A minibinder against antibiotic biosynthesis monooxygenase

The target is an antibiotic biosynthesis monooxygenase from Betaproteobacteria, or possibly one domain of it. The site is a mostly helical surface, together with an adjoining loop and strand.

Target sequence: MTLIVVATIDAQAQHIDAVRAALEAVVPPSRTESGCLRYELHLDNKIPTRFIMLEEWTDNAALTAHYATPHFHALVAATEGKVVKIDVAELSKLK

Starting binder, 90 residues: SFEELFKLVEKVAKELSAGDYELKPFVFNGDIFIFFYYRGKPKIAAALPLSDLTEEEIREFLEKKLAYWKKIIEPNPKKGFAEIALLVLN

In silico complex, binder last:
């Protein structure tokens, strides 16, 4: 059963461009991970500081491996001090 | 040069690695980052803020990050990198 992740990233207003750049940079290397089925960056159409990453992983081991990658670590380091809030929902698809 | 900067970061990281903590630099997309390991497991990483830092500036930066992050890492010894990252970012 695949694992769905919905990450919501609310950038500080003065750091929108930096946060967007970091999120854009993590997408290609994440998509090369063997357990990555979906990795898509979105901008909220009403909240200009809000980004959403929609992810799908083959299993929890794949997600754990993702969190151990250099590109994930770089994303965290590049966004430190620049976000208002990040929320990560780990989900099972019901229908 | 980039190589000289990386060697300085590597030197300082090794000197600051003590007790349960190990600091190790790595390169990603042409930038230098530093892993912070606690009891052998990576817990968080920092981005080096500038490309022309002196050794003392690197030391001050890493010492400040280490002191701050110890307050997050040590109360949460079983949390992995992603969980620590959520605490750091929020």
């Amino acid at each position: 059963m695949t694992l769905i992740v919905v990450a919501t990233i609310d950038a500080q207003a003065q750091h929108i461009d930096a946060v967007r750049a970091a999120l854009e940079a993590v997408v290609p290397p994440s998509r090369t991970e063997s357990g990555c089925l979906r990795y898509e960056l979105h901008l909220d159409n009403k909240i200009p500081t809000r980004f959403i990453m929609l992810e799908e992983w083959t299993d929890n081991a794949a997600l754990t491996a993702h969190y151990a990658t250099p590109h994930f670590h770089a994303l965290v380091a590049a966004t430190e001090g620049k976000v208002v809030k990040i929320d990560v929902a780990e989900l099972s698809k019901l229908k | 040069s980039f190589e000289e900067l990386f060697k300085l970061v590597e030197k300082v990281a090794k000197e600051l690695s003590a007790g349960d903590y190990e600091l190790k630099p790595f390169v990603f997309n042409g930038d230098i980052f530093i892993f912070f390991y606690y009891r052998g497991k990576p817990k968080i990483a920092a981005a080096l803020p500038l490309s022309d830092l002196t050794e003392e500036e690197i030391r001050e930066f890493l010492e400040k990050k280490l002191a701050y992050w110890k307050k997050i890492i040590e109360p949460n010894p079983k949390k992995g990198f992603a969980e620590i990252a959520l605490l750091v970012l929020n």

The binder's sheet lies against target Pro70, His71, His73, Ala74 and Ala77. Its second helix reaches target Glu80, and its third runs from target Tyr67 and Phe72 past Val76 to Ile86. All structures and changes in binding described here are predicted, not measured. Each candidate adds one mutation to the baseline, the best binder so far.

The first candidate has valine in place of Asn29, a binder loop residue with no lasting target contact. The mutation is predicted to render the binder far less potent at binding the target. No reliable bound arrangement emerges, and contacts do not explain the loss. The loop may need a backbone shape that asparagine adopts more easily than branched valine.

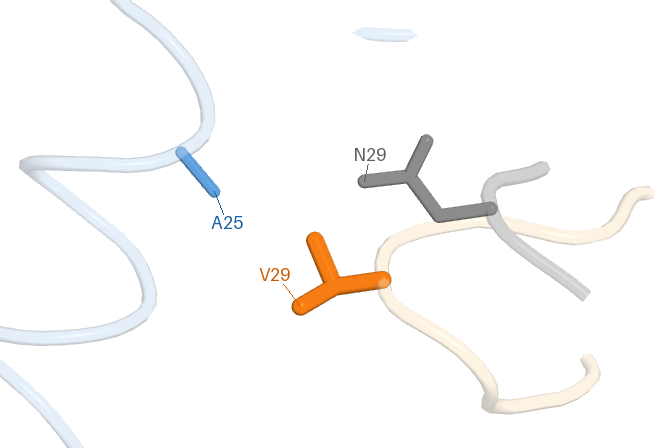
Valine (orange) in place of binder Asn29 (gray), with target Ala25 (blue). These views use one predicted model apiece and draw its polar contacts as dashes; the discussion ignores those that don't recur across predictions.

Next is tyrosine in place of Phe81, which rests against target Phe72, His73 and Val76 from the third helix. In the prediction, this appears to impair binding. The variant's placement is uncertain, but the added hydroxyl may be hard to accommodate in this largely nonpolar patch.

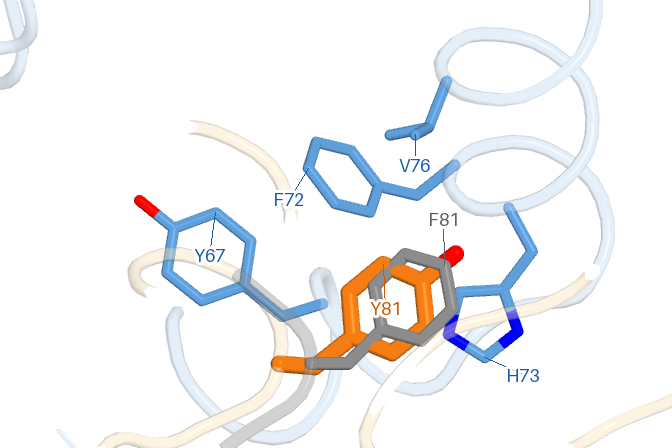
Tyrosine in place of binder Phe81, with target Tyr67, Phe72, His73 and Val76.

On the binder's third strand, serine goes in place of Ala45, which only grazes target His73 and Ala77. Of the two designs, the baseline is predicted to bind far better. The variant has no dependable docked structure. Even a hydroxyl may add unwelcome bulk and polarity so near the target helix.

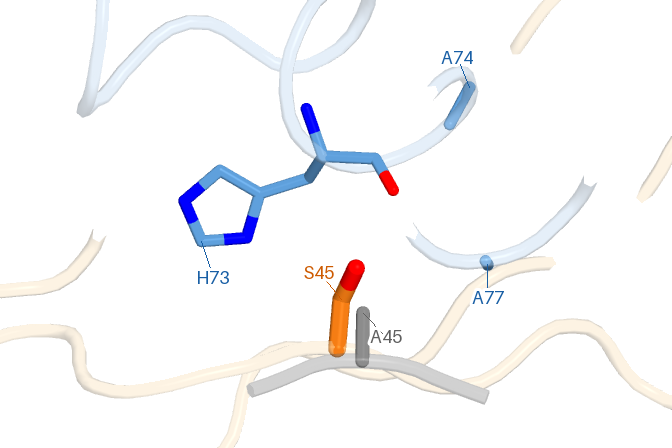
Serine in place of binder Ala45, with target His73, Ala74 and Ala77.

Phenylalanine in place of Ala85 enlarges a third-helix residue that meets target Val76. This variant is expected to show weaker binding than the baseline. Its position on the target is unresolved, perhaps because a ring cannot fit where a methyl group sat.

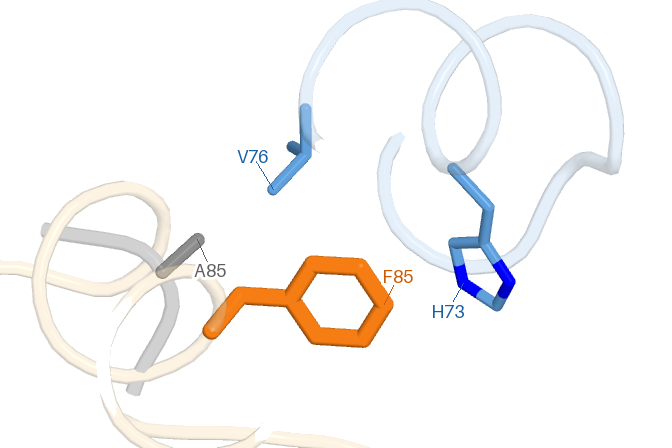
Phenylalanine in place of binder Ala85, with target His73 and Val76.

In the second helix, tyrosine comes in place of Trp69, whose ring lies against target Glu80. As modelled, this renders the binder far more potent, and the candidate becomes the baseline. Tyr69 keeps the packing and adds a hydrogen bond to Glu80. Its hydroxyl probably reaches the glutamate in a way the indole nitrogen cannot.

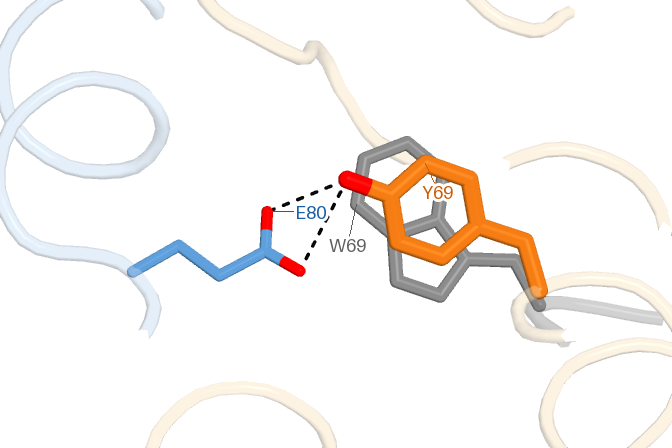
Tyrosine in place of binder Trp69, with target Glu80.

Another candidate has tryptophan in place of Ala45, now in faint contact with target His73, Ala77 and Glu80. Computed binding appears severely impaired. No convincing complex forms, and the likely reason is that the indole needs more room than exists between binder sheet and target helix.

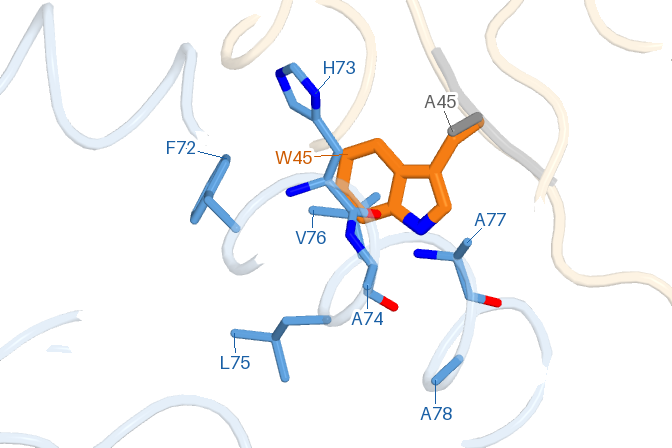
Tryptophan in place of binder Ala45, overlaid on the baseline's pose, with target Phe72 through Ala78.

Further along that strand, methionine in place of Ala47 lengthens a side chain that touches target Ala77. Between variant and baseline, neither is predicted to be the better binder, so alanine stays. Met47 reaches target Ala78 as well as Ala77, but the cost of ordering a flexible chain may cancel the extra contact.

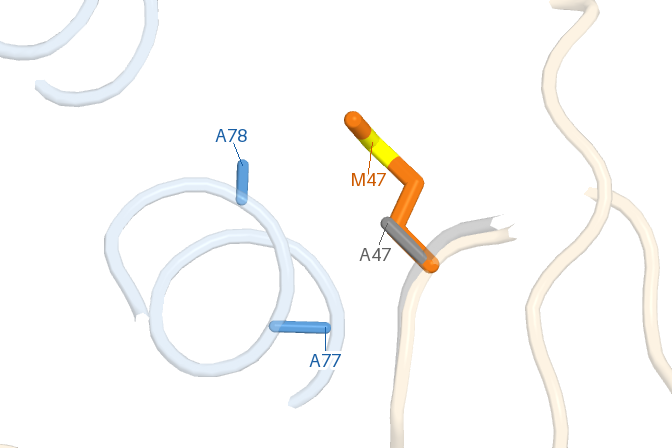
Methionine in place of binder Ala47, with target Ala77 and Ala78.

Lysine in place of Tyr68 alters a second-helix residue that just brushes target Glu80. The variant is expected to bind more strongly than the baseline, and the mutation is carried forward. Lys68 forms a salt bridge with Glu80, as binder Lys65 does. A positive charge presumably suits this carboxylate better than a glancing ring.

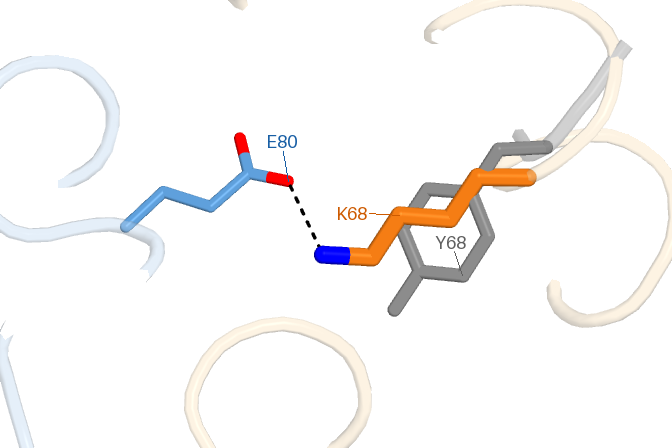
Lysine in place of binder Tyr68, with target Glu80.

At the binder's C-terminus, isoleucine goes in place of Asn90, which touches target Ile86 and hydrogen-bonds to its backbone. This is predicted to render the binder much less potent. The variant cannot be placed with confidence. Isoleucine has no side-chain amide to offer the target backbone, which may leave this end unanchored.

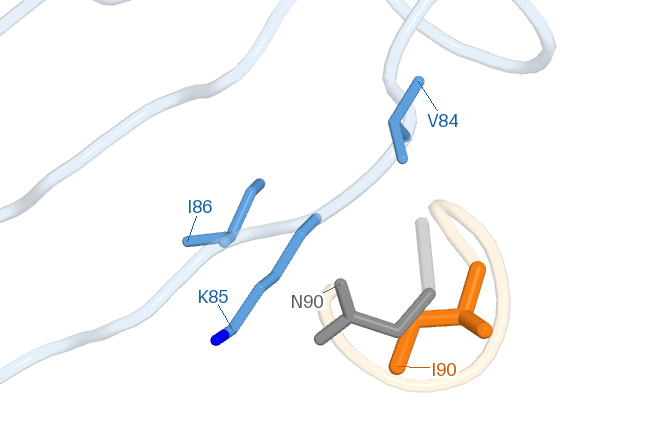
Isoleucine in place of binder Asn90, with target Val84, Lys85 and Ile86.

Tyrosine in place of Leu89 changes a third-helix residue nestled among target Thr79, Glu80 and Ile86. The mutation appears to impair predicted binding greatly. Tyr89 keeps those neighbours, adds target Val76 and Val83, and hydrogen-bonds to Thr79, while binder Ala82 picks up target Phe72. These gains do not explain the result, though the larger ring may crowd a space better fitted to leucine.

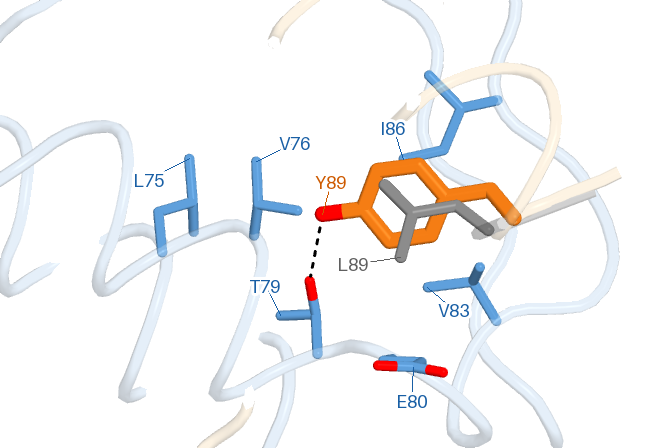
Tyrosine in place of binder Leu89, with target Val76, Thr79, Glu80, Val83 and Ile86.

Threonine in place of Phe81 removes the binder ring that meets target Phe72, His73 and Val76. Of the two, the baseline is by far the better binder in the prediction. The variant finds no well-defined fit. Taken with the tyrosine result, this suggests the patch needs a side chain both large and nonpolar.

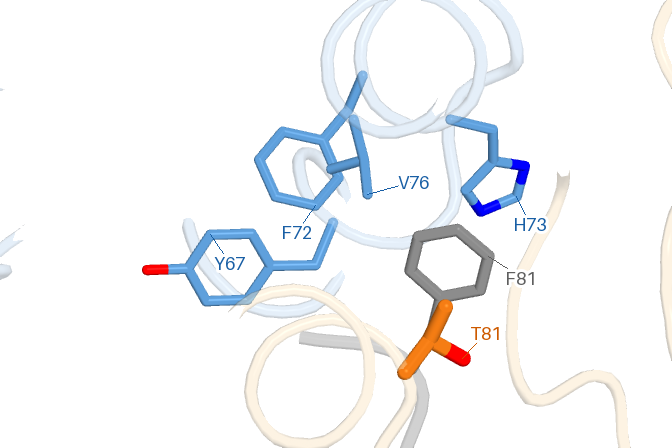
Threonine in place of binder Phe81, overlaid on the baseline's pose, with target Tyr67, Phe72, His73 and Val76.

On the second strand, aspartate comes in place of Phe35, which leans on target His73. This variant is expected to show much stronger binding and becomes the baseline. Asp35 still touches His73 and now hydrogen-bonds to it, suggesting that this side of the imidazole prefers a polar partner. Binder Phe26 also gains contact with target Pro70 and His73, binder Phe28 trades target Pro70 for Pro29, and binder Leu89 loses target Thr79.

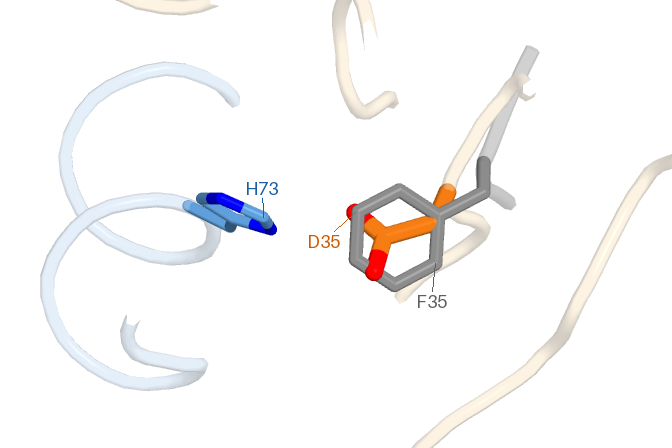
Aspartate in place of binder Phe35, with target His73.

The next candidate puts asparagine in place of Ala45, which now sits directly against target His73. In the model, this renders the binder far less potent. Asn45 keeps that contact and hydrogen-bonds to the His73 backbone, but binder Phe26 and Asp35 lose their packing against His73, and binder Phe28 leaves target Pro29. As with serine and tryptophan, extra bulk probably props the surfaces apart.

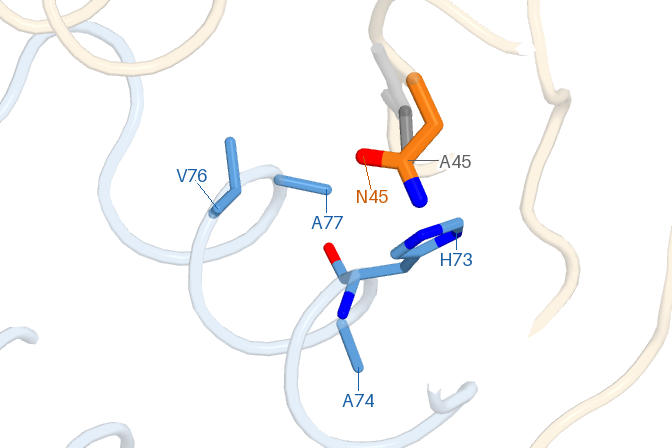
Asparagine in place of binder Ala45, with target His73, Ala74, Val76 and Ala77.

Glycine in place of Asp31 removes a second-strand side chain with no persistent target contact. This appears to have essentially no effect on computed binding, and aspartate is kept. Glycine makes no regular contact either, as suits a position outside the interface.

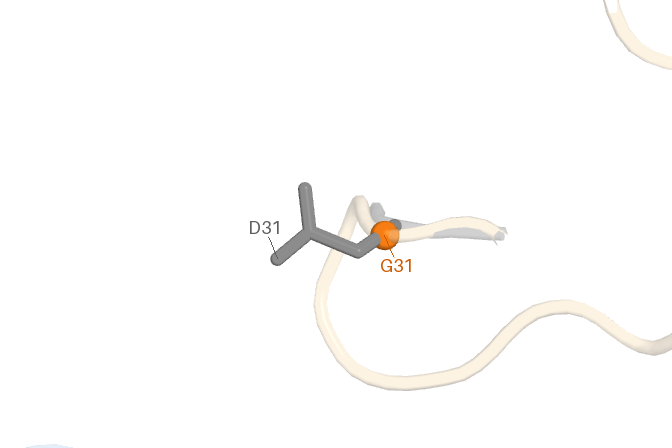
Glycine in place of binder Asp31, with no target residue near enough to draw.

Nearby, tyrosine in place of Phe33 modifies a binder ring covering target Ala74 and Ala77. Neither design is predicted to bind appreciably better, so the baseline stands. Tyr33 covers the same alanines, which suggests that the ring does the work and the hydroxyl is merely tolerated.

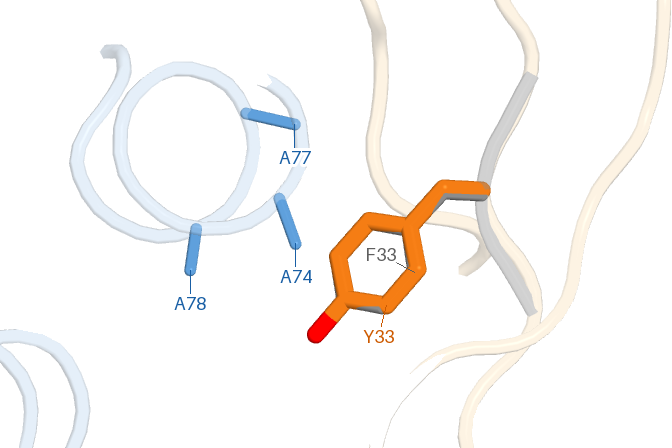
Tyrosine in place of binder Phe33, with target Ala74, Ala77 and Ala78.

Methionine in place of Ala46 extends a third-strand residue that skims target Ala77. The variant is expected to bind on par with the baseline and is not adopted. Met46 has the same marginal contact, probably because its side chain points away from the site.

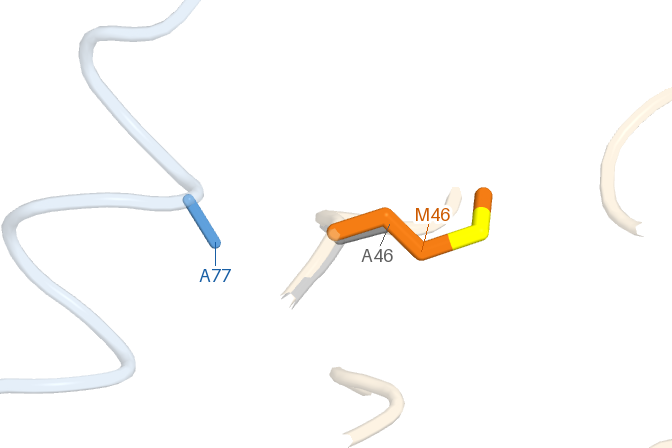
Methionine in place of binder Ala46, with target Ala77.

The best design overall has aspartate in place of Phe35, lysine in place of Tyr68 and tyrosine in place of Trp69. Its interface is confidently modelled, and it is predicted to bind far better than the starting design.

Final binder: SFEELFKLVEKVAKELSAGDYELKPFVFNGDIFIDFYYRGKPKIAAALPLSDLTEEEIREFLEKKLAKYKKIIEPNPKKGFAEIALLVLN

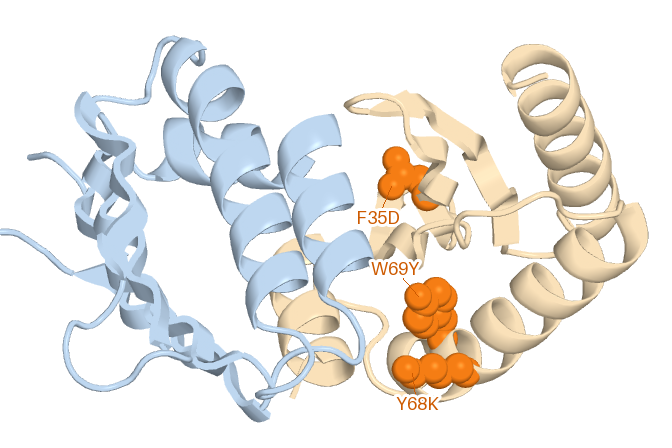
The final complex, with the target pale blue, the binder pale orange, and binder Asp35, Lys68 and Tyr69 as orange spheres.

The predictions favor polar partners for target Glu80 and His73. Glu80 takes salt bridges from binder Lys65 and Lys68 and a hydrogen bond from Tyr69, while His73 pairs with binder Asp35. Around these, binder Phe26, Phe28 and an aromatic ring at position 33 cover the target's helical surface. Among the residues tried, the binder's third helix does best with phenylalanine at 81, alanine at 85 and leucine at 89, followed by asparagine at 90 to engage the backbone of target Ile86.

The predictions disfavor enlarging binder Ala45, adding rings at 85 or 89, making position 81 polar, and putting valine in the loop at 29. Binder positions 31, 33, 46 and 47 tolerate the mutations tried without benefit. A new hydrogen bond is not enough in itself, and seems to improve predicted binding only where the side chain carrying it fits the available space.